User: The target is a LysR family transcriptional regulator.

Target sequence: MTEHGQGADGQGADGQGADDRGADHRGADAPGAGDPDAYSPRAPERADAPWTASRPVPSVQQLESFLILAEELHFGRSAARLFVTQPALSRQLRSLEERLDVVLLQRSRRHVEITPAGAALLPKARAAVEAMAELCRAAGSHARQIEGRMVIGSIAAEAAMPYTRAVLDELHACHPRLRTSVRGLDLATHFGALERGEVDVLFLRPPVPPGIETLTLATEPRVACLPADDPLAGRDEVTLAELSGRPVVDVPPQCPRLWWRFWMADPRPDGSPVRYGPVAPDMEALLLAVSQGQAMAFLPAAARHFYPRPGLSYVAVPDLPPGTAALAWMARNRTLPTVAAIRRAAATVLRNAPPYP

Starting minibinder: SERFLRFLESPRFLEILREALQEGNSQYLALYRQFYARKDPKGSRQFEALEEEAQRLLERLREEGASEEEQRRAFARLRDRFVREARR

The predicted pose of the binder on its target:
Amino acid sequence: MTEHGQGADGQGADGQGADDRGADHRGADAPGAGDPDAYSPRAPERADAPWTASRPVPSVQQLESFLILAEELHFGRSAARLFVTQPALSRQLRSLEERLDVVLLQRSRRHVEITPAGAALLPKARAAVEAMAELCRAAGSHARQIEGRMVIGSIAAEAAMPYTRAVLDELHACHPRLRTSVRGLDLATHFGALERGEVDVLFLRPPVPPGIETLTLATEPRVACLPADDPLAGRDEVTLAELSGRPVVDVPPQCPRLWWRFWMADPRPDGSPVRYGPVAPDMEALLLAVSQGQAMAFLPAAARHFYPRPGLSYVAVPDLPPGTAALAWMARNRTLPTVAAIRRAAATVLRNAPPYP
Amino acid sequence: SERFLRFLESPRFLEILREALQEGNSQYLALYRQFYARKDPKGSRQFEALEEEAQRLLERLREEGASEEEQRRAFARLRDRFVREARR
């Protein structure tokens, strides 16, 4: 159950942050709603005014949060599925309830319960989310073909992953005149390359710093990459506790610390300190440090297939949370035509793909 | 619960929680919660309470213009209270 919900929830949550920002600014400054300077020769009849003019409407993200909460009836599990904090989820629900002027959920003596109003509104909330998804799908079939050039970044072997190839194939099918190139990037360089605009989008492994948005493409377990002569190297699986005390490979200081802390399981659940060993700016340096017995690392399970090396062993770690793989872009670039095109291609691939186990 | 108490007593846990909340890094917190809370339902409730109070504390400290040192001390007091409550 540790892998539940990550793939689907990541795509919706990342996009909603910008929506909230844009809606707040536009709603506050709309000149037509009460602005005497927004004069028309015949005042619009009130029956003709848009139904949204008299009150704020829920966002799709708020409705999605309600749908997940109604399914889980547990804030902690829902927040985990949505990849948000519990306080953020609680604020989203409260804001939704304020906009609708109803109470949708309540805490009872032992658990979270849906209210009668929540139960009545649940199928309508689901229909609204489905209608918005259908609008986006329909718009995709009418999207203009684009031309020009696009540079696509890939950390490590991400460009070779089946989900990445599927996204690129879909992009080319929809935009045959768009010229793309794939640039391989290293542990030390990939976030900076995206931030400086050296690549337009990036296939990477979350978590990401603020300012970057993601669409989750896959979830998979992580494995321990150990020296082959480690006493644990022959095991089918090991726990994080059994790995305690072994140094992990570190990354250069320009790498986001939370990103690398997540990947090296820092903090450990037993509170033991994580010791950081040699610094590796790229995957080859990381694999070499491990093969020479200087450190270990945690890597996606796919590393077994893409990084077999003499001197290494990959061992399952069932108490290590899974990782995700994602398409990433700068939030400020979300609507650029090339970025929007690959985001749509990725969304299409995710809708059409069978669930990956 | 013993698992939650060990987290709370780790010198690194509260630093990392504060850093993740300051950065708004929702993916880190969600993955962390999914893993550590699912095996310990009492710890999951305590984690929820801690996150909620930590977020409110951080928001208040920012409104007051608190220094980094003041923020660290405030978070340490919050941690100490939850340790005492967890040991009951």

Advisor: All structures and binding outcomes here are computed predictions, with no measurements behind them.

User: How do the binder substitutions S10T, R12W and Y28W change affinity?

Advisor: They probably lower it. In the starting binder, loop residue S10 grazes target G271, R12 forms a salt bridge with target D266, and Y28 nestles against target P207, L258 and F262. The variant has no reliable pose. Tryptophan cannot keep the salt bridge and may be too bulky at 28, but the effects cannot be separated. The start remains the working design.

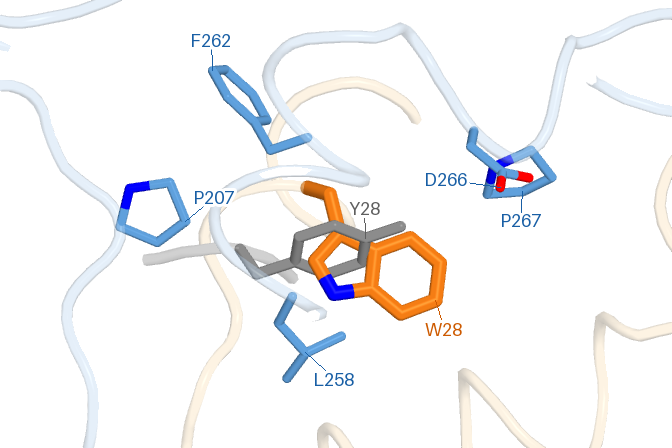
Y28W overlaid on the earlier pose near target P207, L258 and F262, with the old side chain gray, the new one orange and target residues blue. Only one of the repeated predictions is pictured each time, with dashes for its possible hydrogen bonds; a bond that most other predictions lack is treated as absent in the text.

User: For L31V, E51P and E59M, which way does binding move?

Advisor: Downward, by prediction. Binder L31 touches target F83 and F262, E51 meets target P87, and E59 has no lasting partner. The variant cannot be placed confidently. Valine may fall short of the aromatic rings, while proline could disrupt the binder's fourth helix.

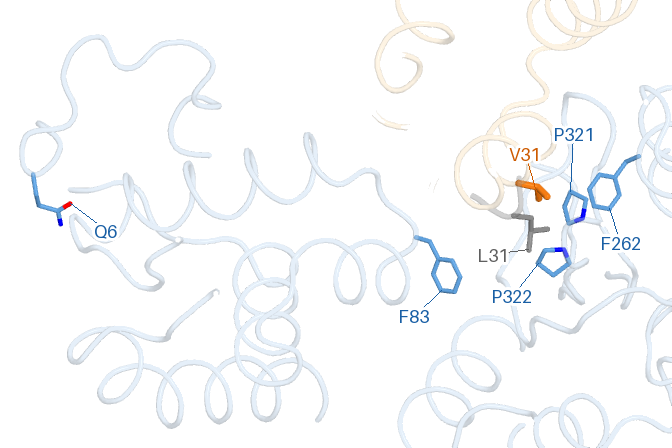
L31V with target F83, F262 and P321.

User: Does the F13R, Q34L and E48V variant bind less well than the working design?

Advisor: Yes, it is expected to. Binder F13 makes no steady target contact, Q34 brushes target M1 and A80, and E48 rests on target Q86. With no dependable new pose, these contacts explain little. A charge replacing hydrophobic F13 might unsettle the binder's own fold.

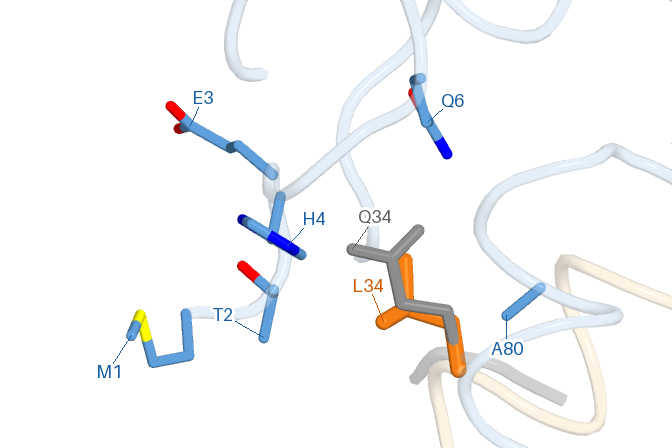
Q34L overlaid on the earlier pose near target M1 and A80.

User: Is I16V likely to gain or lose affinity?

Advisor: Likely to gain a great deal, and it becomes the working design. In the binder's second helix, I16 lies against target R261, D266 and P267; valine keeps R261 and P267. The pose shifts: binder Q27 meets target P206 but loses its hydrogen bond to target T214, while binder L31 and Q34 reach target P321. Trimming one carbon may let the whole binder settle better.

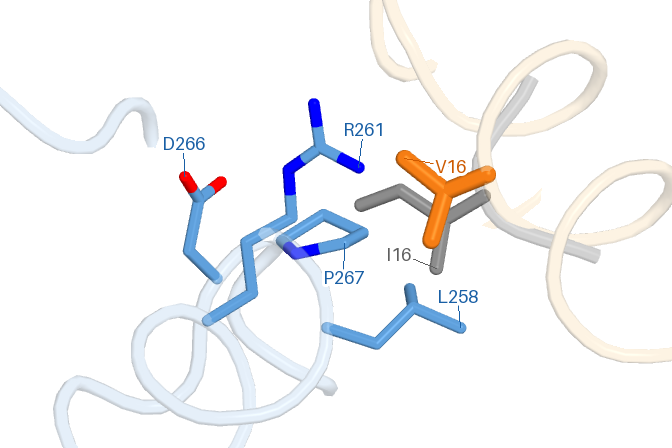
I16V with target R261, D266 and P267.

User: Are Y28F and F35G together harmful or helpful?

Advisor: Helpful, the prediction suggests, and both carry forward. Without its hydroxyl, binder residue 28 loses a hydrogen bond to the target's D266 backbone, but it keeps target L258, R261 and F262 and adds P207. Farther along the third helix, F35 contacts target L240, P269, D319 and P321, whereas glycine only skims P321. The pose shifts again, and binder N25 hydrogen-bonds to the target's V208 backbone. Either substitution could be responsible.

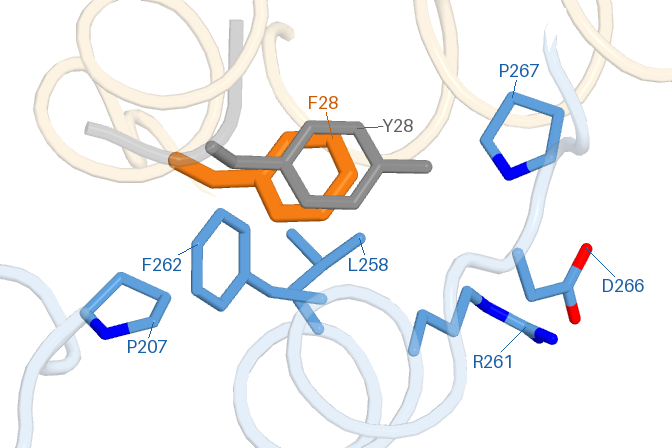
Y28F among target P207, L258, R261 and F262.

User: Is the G24K, Q27R and F28E variant an improvement or a regression?

Advisor: A large predicted regression. Binder G24 grazes target P210, Q27 hydrogen-bonds to target V208 and T214, and F28 covers the largely hydrophobic patch around target F262. No convincing pose emerges. Burying glutamate there is plausibly costly, though the other substitutions may contribute.

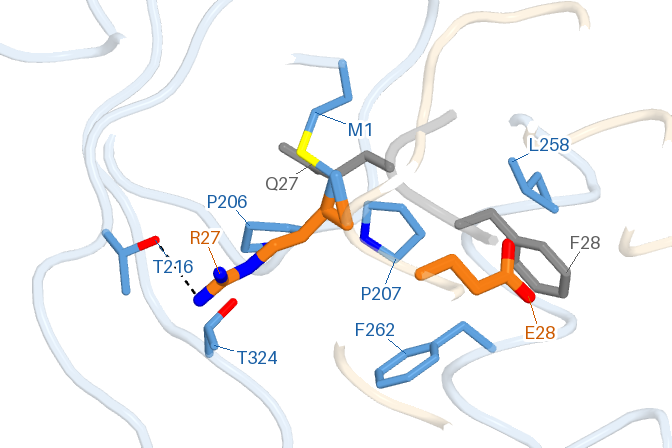
Q27R and F28E with target P206, P207, L258 and F262.

User: What do G24N, F28E and Y36R do to affinity?

Advisor: They probably lower it sharply, and the pose is again uncertain. Besides changing the loop glycine, this variant removes the binder's F28 ring and its Y36 ring, which lies against target P269 and P321. Both variants containing F28E fare badly, which casts suspicion on it without isolating it.

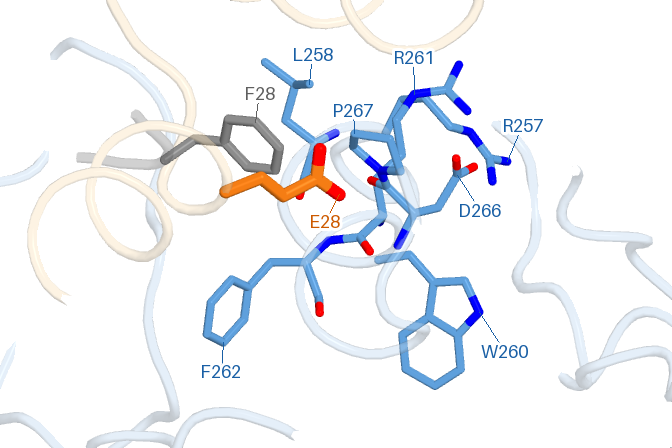
F28E overlaid on the earlier pose near target L258, R261 and F262.

User: In which direction, if any, do Q34E and Q55E move binding?

Advisor: No real change is predicted, so the working design stays. Neither binder position holds a steady target contact as glutamine or glutamate, which may be why the added charges are tolerated.

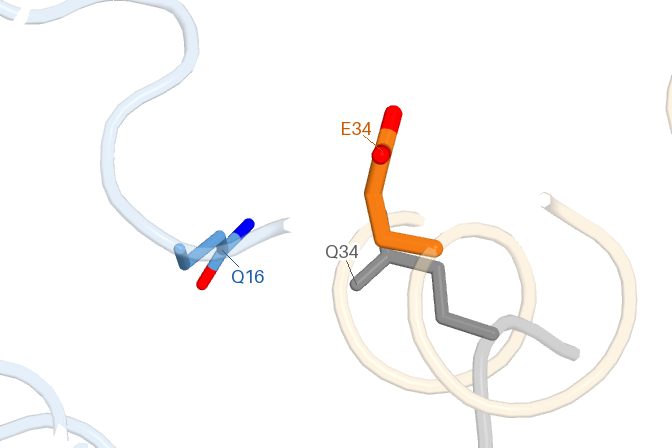
Q34E with target Q16.

User: Does the G35F variant bind less well than the working design?

Advisor: Yes, less well as modelled. Where glycine hardly reaches target P321, the restored ring contacts target D319 and P321, but binder L31 loses target P206. This reversal suggests that F35G contributes to the earlier gain, and that added local contact can cost packing elsewhere.

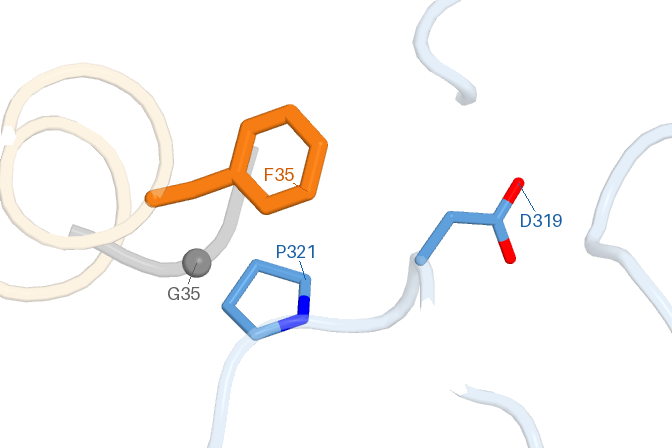
G35F near target D319 and P321, with the old binder overlaid on the new pose.

User: Would G35W gain or lose affinity?

Advisor: It would likely lose some. Tryptophan reaches target P269 and P321, and binder S10 gains a hydrogen bond to the target's G271 backbone. However, binder F13, L31 and Y32 lose target P267, P206 and F262, respectively. Both aromatic rings at 35 seem to hinder the binder's seating, so glycine stays.

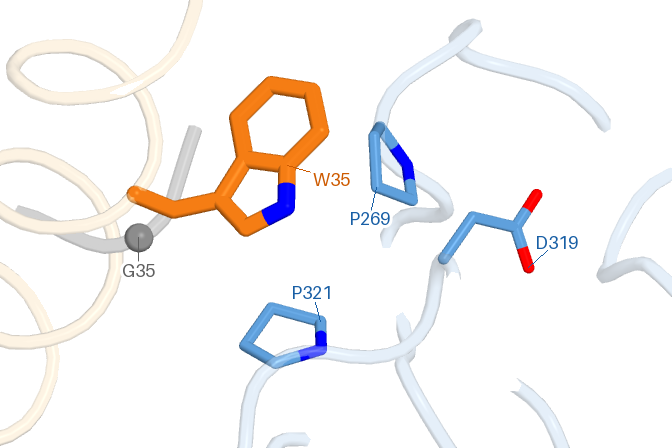
G35W with target P269, D319 and P321.

User: Is pairing R12F with E19R harmful or helpful?

Advisor: Very harmful, going by the prediction. Binder R12 and E19 form salt bridges with target D266 and R261, respectively. The variant has no trustworthy pose, but neither bridge could survive, and arginine at 19 may repel target R261.

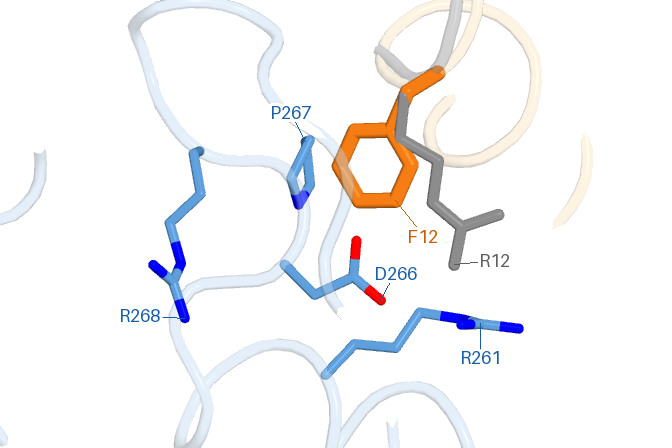
R12F overlaid on the earlier pose near target R261, D266 and P267.

User: Do R12S, Q27N and L31M amount to an improvement or a regression?

Advisor: A predicted improvement, and they join the working design. Serine trades the salt bridge to target D266 for a hydrogen bond and removes a positive charge beside target R261, which now pairs with binder E15. Binder N27 keeps target P207 and V208 but loses T214. Binder M31 touches target P206, P207 and F262, as leucine does. Relief of charge repulsion is a plausible cause, though no substitution is isolated.

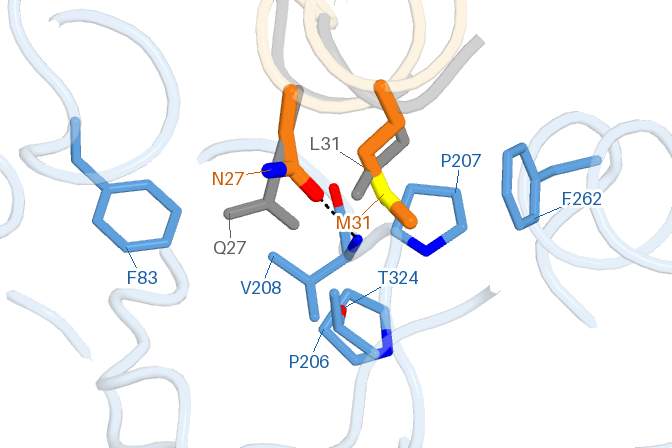
L31M and Q27N near target P206, P207, V208 and F262, with the old binder overlaid on the new pose.

User: How do N27Q, Q34E and A37F change affinity?

Advisor: They probably raise it, and all are kept. The longer glutamine regains the hydrogen bond to target T214, and binder F7 picks up target R268 and P269. Binder residue 34 loses a faint touch on target A80, while 37 has no steady contact before or after. The restored bond may explain the gain, but indirect effects of the others remain possible.

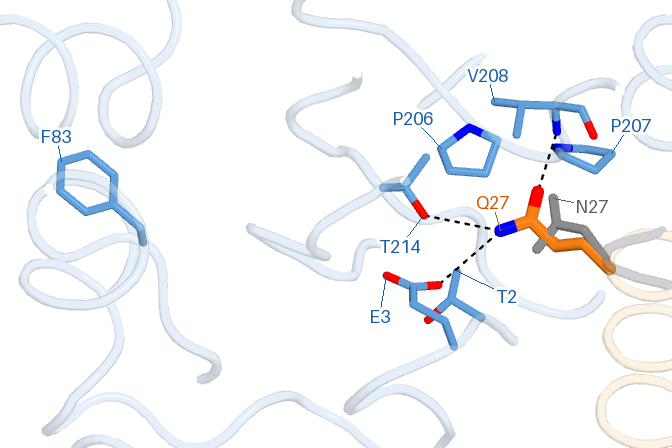
N27Q with target P207, V208 and T214.

User: Which design is best overall?

Advisor: This last variant, predicted to bind far better than the start. It carries R12S, I16V, Y28F, L31M, Q34E, F35G and A37F.

Final sequence: SERFLRFLESPSFLEVLREALQEGNSQFLAMYREGYFRKDPKGSRQFEALEEEAQRLLERLREEGASEEEQRRAFARLRDRFVREARR

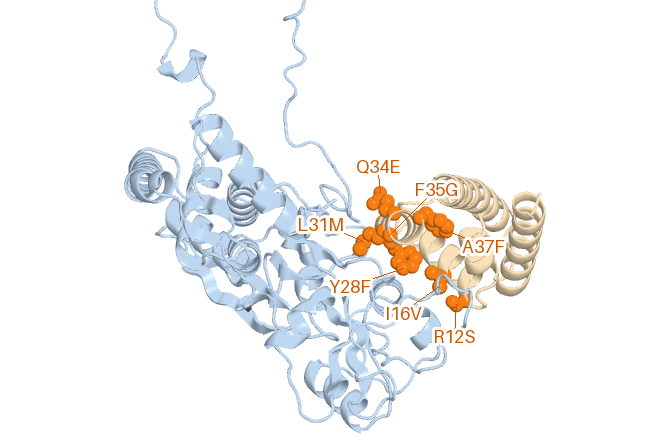
The final complex, with the target pale blue, the binder pale orange and side chains that differ from the start as orange spheres.

User: What does this target want from a binder?

Advisor: The predictions favor a hydrophobic center: a compact valine at binder position 16 against target R261 and P267, phenylalanine at 28 on target P207, L258 and F262, and methionine or leucine at 31 alongside. Binder Y32 and Y36 add aromatic packing on target prolines.

Around that center, the favored design has polar partners: serine at 12 for target D266, glutamates at 15 and 19 for target R261, asparagine at 25 for the target's V208 backbone, and glutamine at 27 for target T214.

The predictions argue against bulky rings at 35, where glycine does better. Less certainly, since these substitutions come in groups, they also disfavor a charge at 28, arginine at 19 or 36, and aromatics at 12.